# Mutating a minibinder against a PucR family regulator

Our target is a PucR family transcriptional regulator from Streptomyces.

Target sequence: MKTQPIPQLGPATALVQLLTEHPELPATEWSMSSVMPELRGFVYGAGMQALAEYAAVLGGTIRAAENTYVDQRQEVRAHRLSSVWRDVPVVITVSLPVAAEAVAA

Starting binder: EYRFDGIIIRVRKDEDGNYYLILERRGRRYRVRIDPDEVEEDPLYINFDGVIFEVSLNYYDDKAYLSVYARDRRGRVEYFAFRL

Every structure and binding effect here is a computed prediction, presumably a sensible guess, and none has been measured.

## Trial 1

We begin with binder mutations I52->F and S56->W. I52 rests against the target's Y69, while S56 grazes its R40 and R80. The pair is expected to hurt, so the starting binder remains our parent sequence. The variant cannot be placed reliably; perhaps the larger rings crowd the interface.

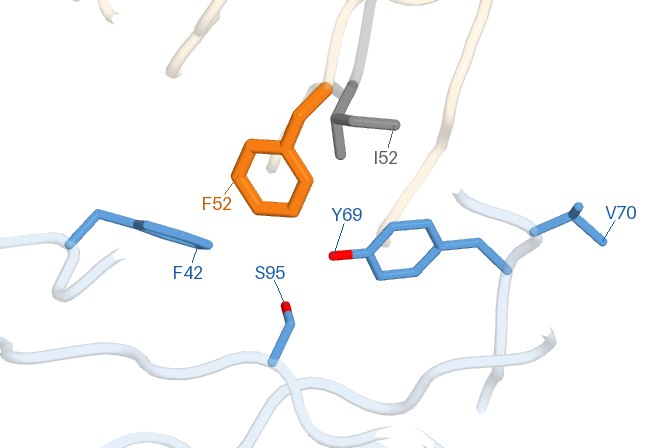
I52->F, with the old side chain in gray, the new in orange, and target F42, Y69, V70 and S95 in blue. Each close-up shows one of several predicted models, with close polar atoms joined by dashes; only those that persist from model to model count as bonds in the text.

## Trial 2

Next comes Y79->L. This binder tyrosine touches target S33, E38 and R40, and hydrogen-bonds to E38. The mutation is expected to help, and it enters the parent sequence. Leucine keeps those neighbors without the hydrogen bond, while binder S56 and S67 gain bonds to target R40 and E38, respectively. A smaller side chain may let those charged residues settle against the serines.

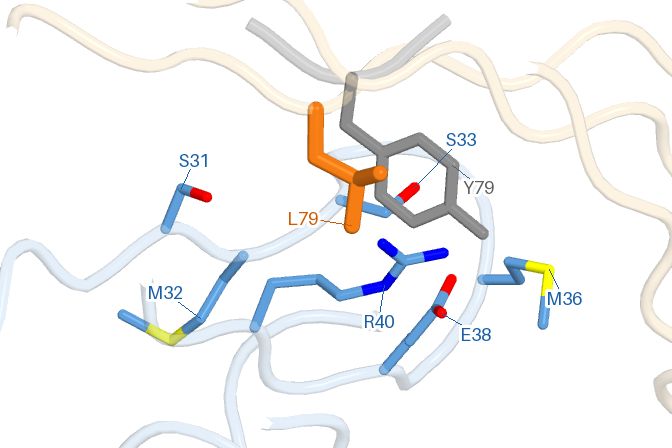
Y79->L beside target S33, E38 and R40.

## Trial 3

Now take N47->F, E54->D and S67->T. On the target, N47 hydrogen-bonds to the V70 backbone, E54 forms salt bridges with R40 and R80, and S67 bonds to E38. We expect this combination to hurt badly. No dependable complex emerges, and although disturbed polar contacts are a plausible cause, we cannot single out one mutation.

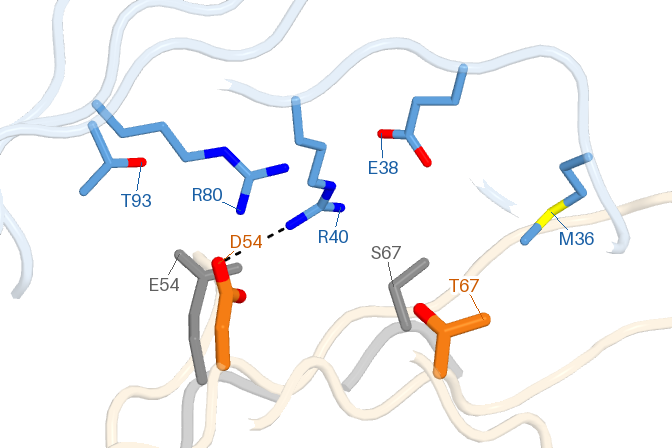
E54->D and S67->T near target E38, R40 and R80.

## Trial 4

What about R71->F alone? The binder's arginine lies against target F42 and Y44, hydrogen-bonds to target Y69 and pairs with target D71. The swap is expected to hurt. Phenylalanine retains only F42, and the serine bonds from trial 2 disappear. Binder R73 takes over the salt bridge to D71, apparently without making up the difference.

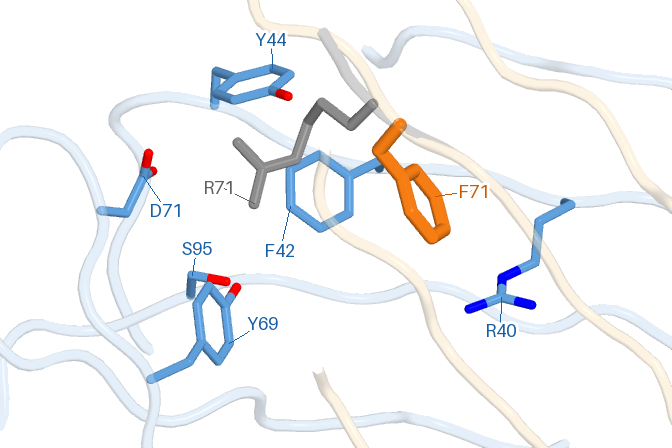
R71->F among target F42, Y44, Y69 and D71.

## Trial 5

N58->D puts a charge on a binder residue that touches target M36. The prediction is that it hurts. Aspartate keeps M36 and gains a salt bridge to target R40, but sits near target E38, which loses its bond to binder S67. Repulsion between the acids probably outweighs the new attraction.

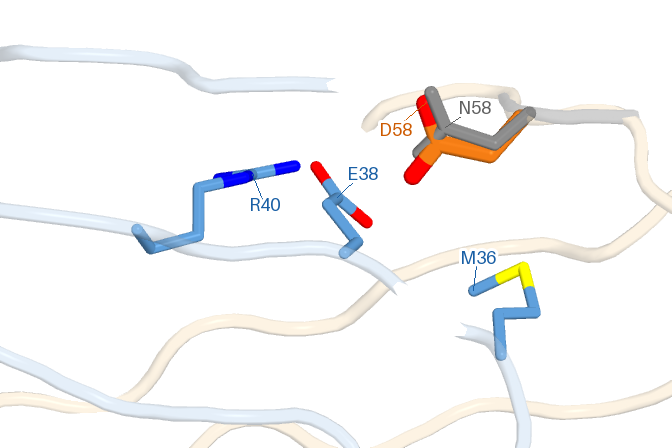
N58->D with target M36, E38 and R40.

## Trial 6

Here we combine D42->Y, R71->E and L79->F. Binder D42 bonds to the backbone of target E66, R71 pairs with target D71, and L79 meets target S33, E38 and R40. Together they are expected to hurt severely, and the binder's position becomes uncertain. One suspect is the charge reversal, which could set an acid against D71.

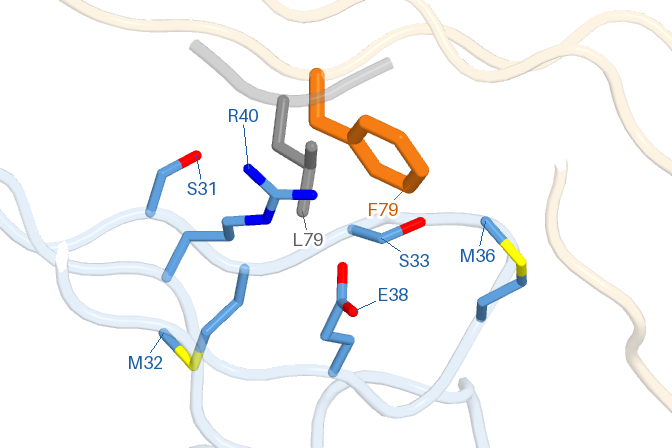
L79->F near target S33, E38 and R40.

## Trial 7

Consider L44->I, E54->T and R71->I. Binder L44 only brushes target N67, whereas E54 pairs with target R40 and R80, and R71 with target D71. This set is expected to hurt a great deal. We have no trustworthy structure to inspect, but neutral replacements cannot form those salt bridges, which may contribute.

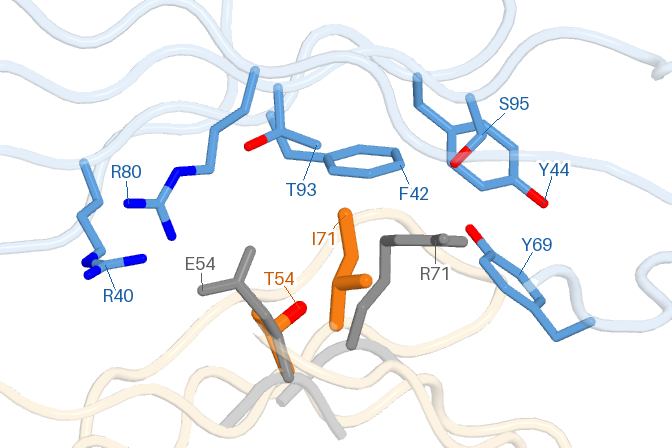
R71->I and E54->T with target R40, F42, Y69 and R80.

## Trial 8

This trial brings D49->E, N58->T and L79->Y. Binder D49 has no consistent partner, N58 touches target M36, and L79 lies against target S33, E38 and R40. The mutations are expected to hurt. Threonine keeps M36 and tyrosine regains its E38 bond, but binder S56 and S67 lose theirs. That mirrors trial 2, making the tyrosine a likely contributor.

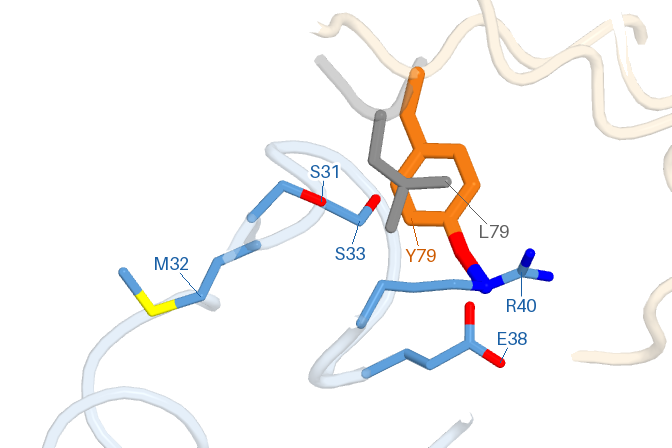
L79->Y alongside target S33, E38 and R40.

## Trial 9

We turn to Y60->F, Y65->L and E78->D. On the target, Y60 covers M36 and P37, Y65 covers V35 and M36, and E78 skims S31. We expect the result to hurt. F60 keeps its partners, but L65 loses M36 and scarcely reaches V35. D78 has no stable contact, and binder S67 loses its bond. Thinner coverage of this hydrophobic target loop may be the cost.

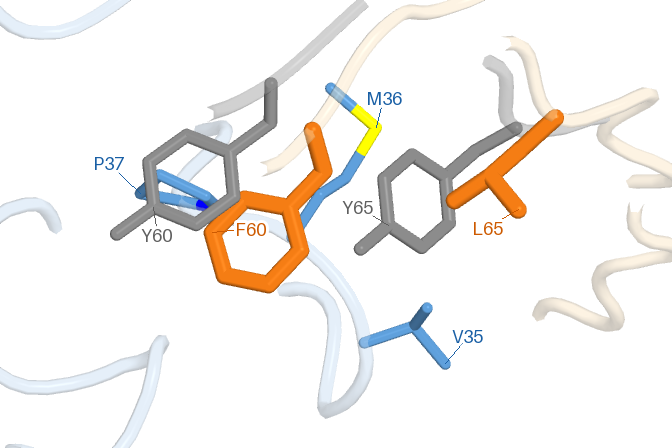
Y60->F and Y65->L at target V35, M36 and P37.

## Trial 10

Next are D42->R, Y69->N and R71->L. Binder D42 contacts target E66. The binder's Y69 leans on target R40 and bonds to the backbone of target F42, a residue R71 also touches. These mutations are expected to hurt greatly, leaving no convincing arrangement of the chains. Shortening both side chains near F42 may remove too much packing.

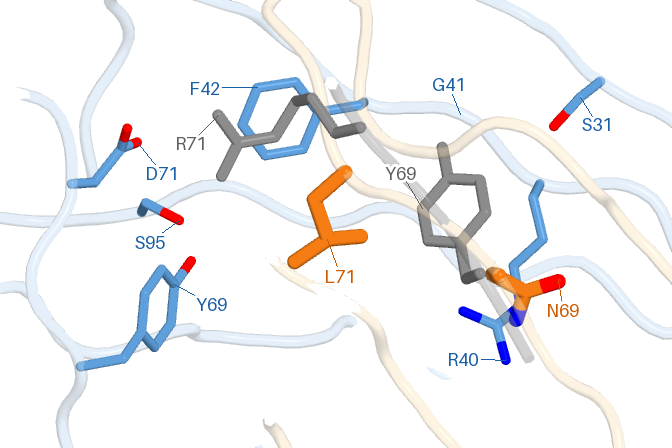
R71->L and Y69->N, overlaid on the parent's pose, with target R40, F42 and D71.

## Trial 11

Now we see E78->D by itself, at a binder position that just reaches target S31. It is expected to make little difference, and the parent sequence stays. Aspartate offers the same charge and the same faint contact. This suggests that the tyrosine replacements were the trouble in trial 9.

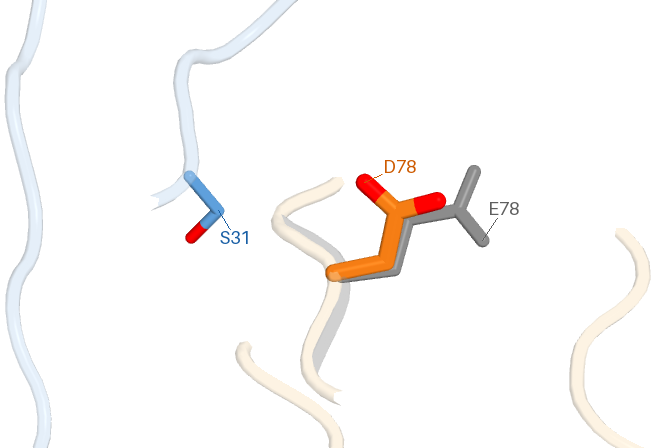
E78->D next to target S31.

## Trial 12

P43->L and E54->Y both alter binder residues lying against target R80, and E54 forms salt bridges with it and target R40. The pair is predicted to hurt sharply. No reliable binding geometry appears. Plausibly, a bulky neutral ring suits those arginines poorly, though losing proline could also loosen the binder's loop.

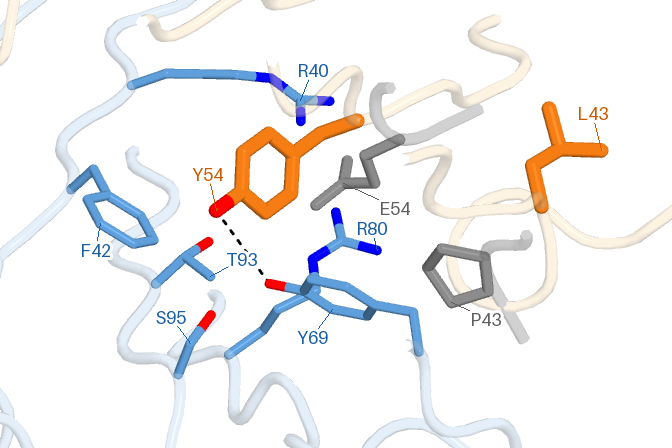
E54->Y and P43->L around target R40 and R80.

## Trial 13

How about Y45->F with N58->I? Binder Y45 nestles among target A65, N67, Y69 and A78, with a backbone bond to N67; N58 meets target M36. This is expected to hurt. F45 loses N67, and I58 adds contact with target E38, which loses its bond to binder S67. Either lost bond could matter, and isoleucine offers E38 no polar substitute.

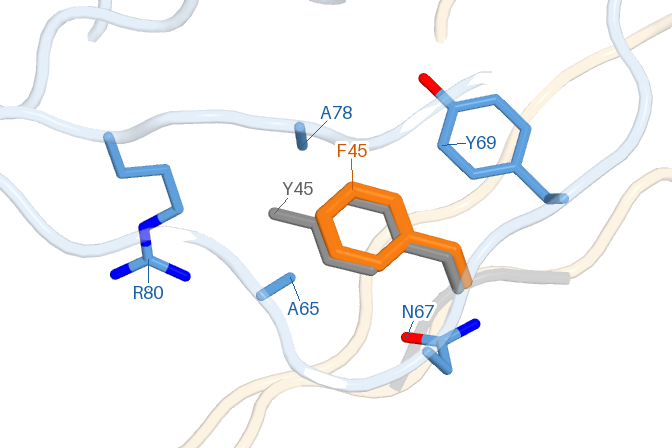
Y45->F amid target A65, N67, Y69 and A78.

## Trial 14

Here are E41->D, Y65->R and G75->P. Binder E41 and G75 lightly touch target R63 and E29, respectively, while Y65 sits on target V35 and M36. We expect them to hurt substantially, and the complex is too uncertain to read. Arginine may suit the hydrophobic patch poorly, or proline may distort the binder's strand.

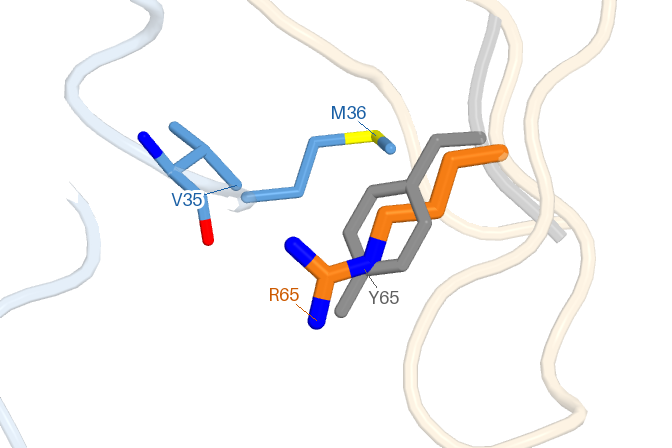
Y65->R, superimposed on the parent's pose, beside target V35 and M36.

## Trial 15

Take S56->Q and N58->K. Binder S56 hydrogen-bonds to target R40, and N58 touches target M36. Predicted binding is about the same, so neither is kept. Q56 bonds to target R80 instead, while K58 pairs with target E38 but approaches the positive R40. Binder Y45 and S67 lose hydrogen bonds, so gains and losses may cancel.

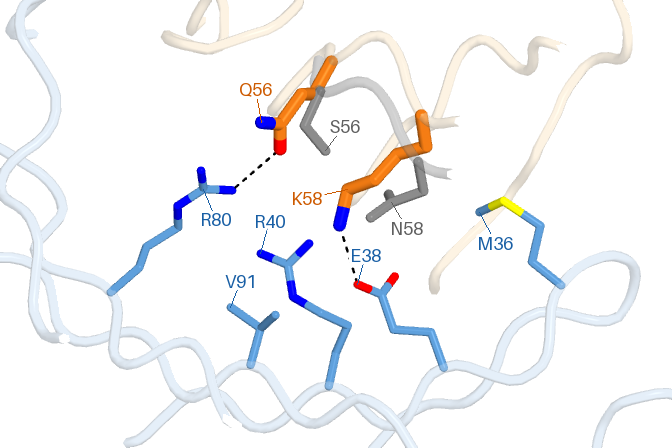
N58->K and S56->Q with target M36, E38, R40 and R80.

## Trial 16

Now the binder receives Y69->F and E78->R. Its Y69 touches target R40 and bonds to the target's F42 backbone; its E78 grazes target S31. The pair is expected to help, and both join the parent sequence.

F69 lies against R40 and F42, while R78 remains peripheral. Binder L79 gains a backbone bond to S31 and N58 bonds to target E38, although Y45 loses target N67. Better ring packing or strand pairing could explain the gain, but neither mutation is tested alone.

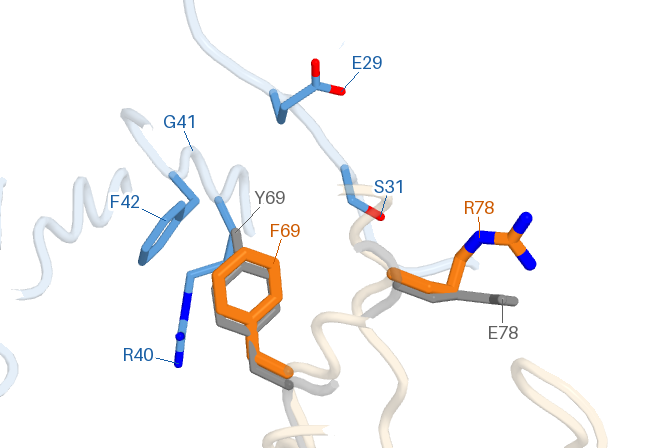
Y69->F and E78->R near target S31, R40 and F42.

## Trial 17

We come to D42->N, E54->D and R71->F. On the target, D42 bonds to the E66 backbone close to its negative side chain, E54 pairs with R40 and R80, and R71 contacts F42, Y44, Y69 and D71. Together they are expected to help, giving us a new parent sequence.

N42 touches E66 without the bond or the repulsion, D54 preserves the salt bridges, and F71 rests on F42. Binder R73 pairs with target D71, and binder Y45 and D72 gain backbone bonds to target N67 and Y44. Remember that R71->F alone is predicted to hurt in trial 4, despite that same R73 pairing. Relieved repulsion or the nearby binder F69 might make the difference.

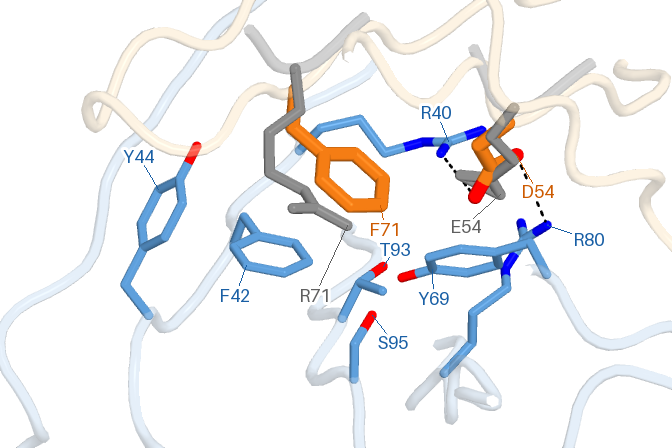
R71->F and E54->D with target R40, F42, Y44 and R80.

## Trial 18

N42->S and S56->Q change binder residues that touch target E66 and bond to target R40, respectively. The expectation is that they hurt. S42 still meets E66, and Q56 again switches to target R80. Leaving R40 may be costly, but trial 15 tolerates that switch alongside K58, so the contacts give no clear explanation.

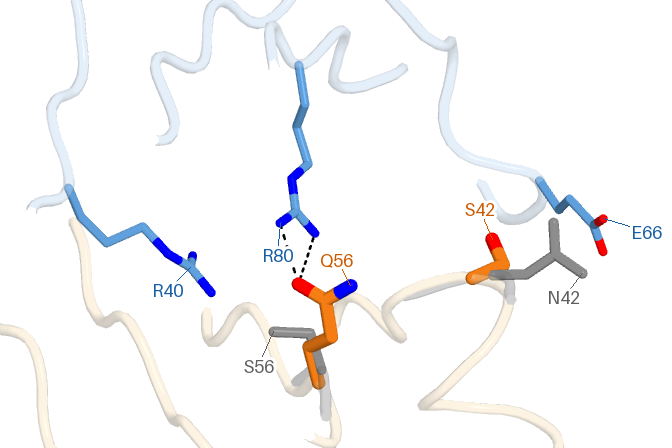
S56->Q and N42->S beside target R40, E66 and R80.

## Trial 19

Consider D54->P with F71->R. Binder D54 pairs with target R40 and R80, and F71 touches target F42. This is expected to hurt heavily. R71 bonds to target Y69 and S95 and takes target D71 back from binder R73, but backbone bonds to target Y44 vanish and P54 has no lasting contact. Proline removes the acid and probably disturbs the strand too.

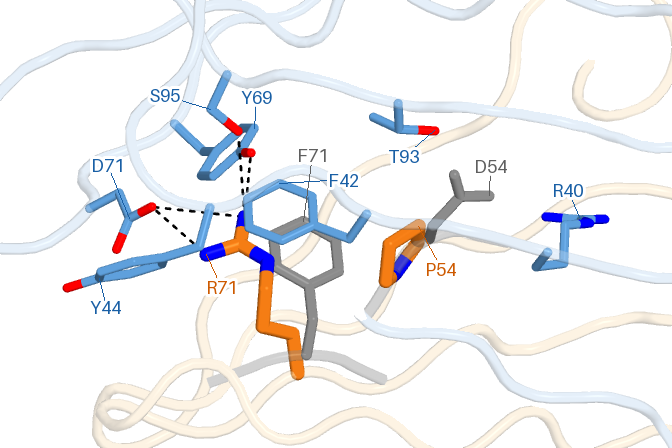
F71->R and D54->P among target R40, F42, Y69, D71 and S95.

## What this target wants

The best design comes from trial 17 and is predicted to bind far better than the start. It carries D42->N, E54->D, Y69->F, R71->F, E78->R and Y79->L.

Final binder: EYRFDGIIIRVRKDEDGNYYLILERRGRRYRVRIDPDEVEENPLYINFDGVIFDVSLNYYDDKAYLSVFAFDRRGRVRLFAFRL

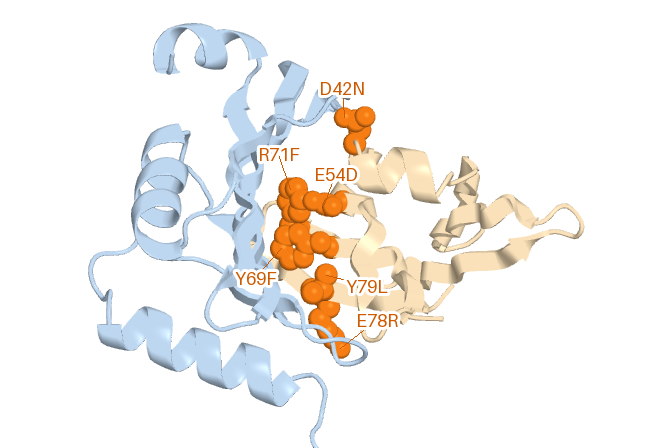
The final complex, with the target in pale blue, the binder in pale orange, and side chains that differ from the start as orange spheres.

The predictions favor an acid at binder position 54, facing target R40 and R80, with small, neutral polar residues at 56, 58 and 67 to bond with target R40 and E38. Beside that network, leucine is preferred to tyrosine at 79, the only gain we can assign to a single mutation.

Around this center, the favored binder covers the target's V35, M36 and P37 with Y60 and Y65, meets the target's Y69 with Y45 and I52, and bonds to its V70 backbone through N47. Phenylalanines at binder positions 69 and 71 suit target F42, at least in combination with a neutral N42 near target E66 and with R73 paired to target D71.

The predictions argue against an acid at binder position 58. More tentatively, since these mutations come in groups, they also discourage removing the charge at 54, giving up the ring at 65, or putting proline into the binder's contacting strands.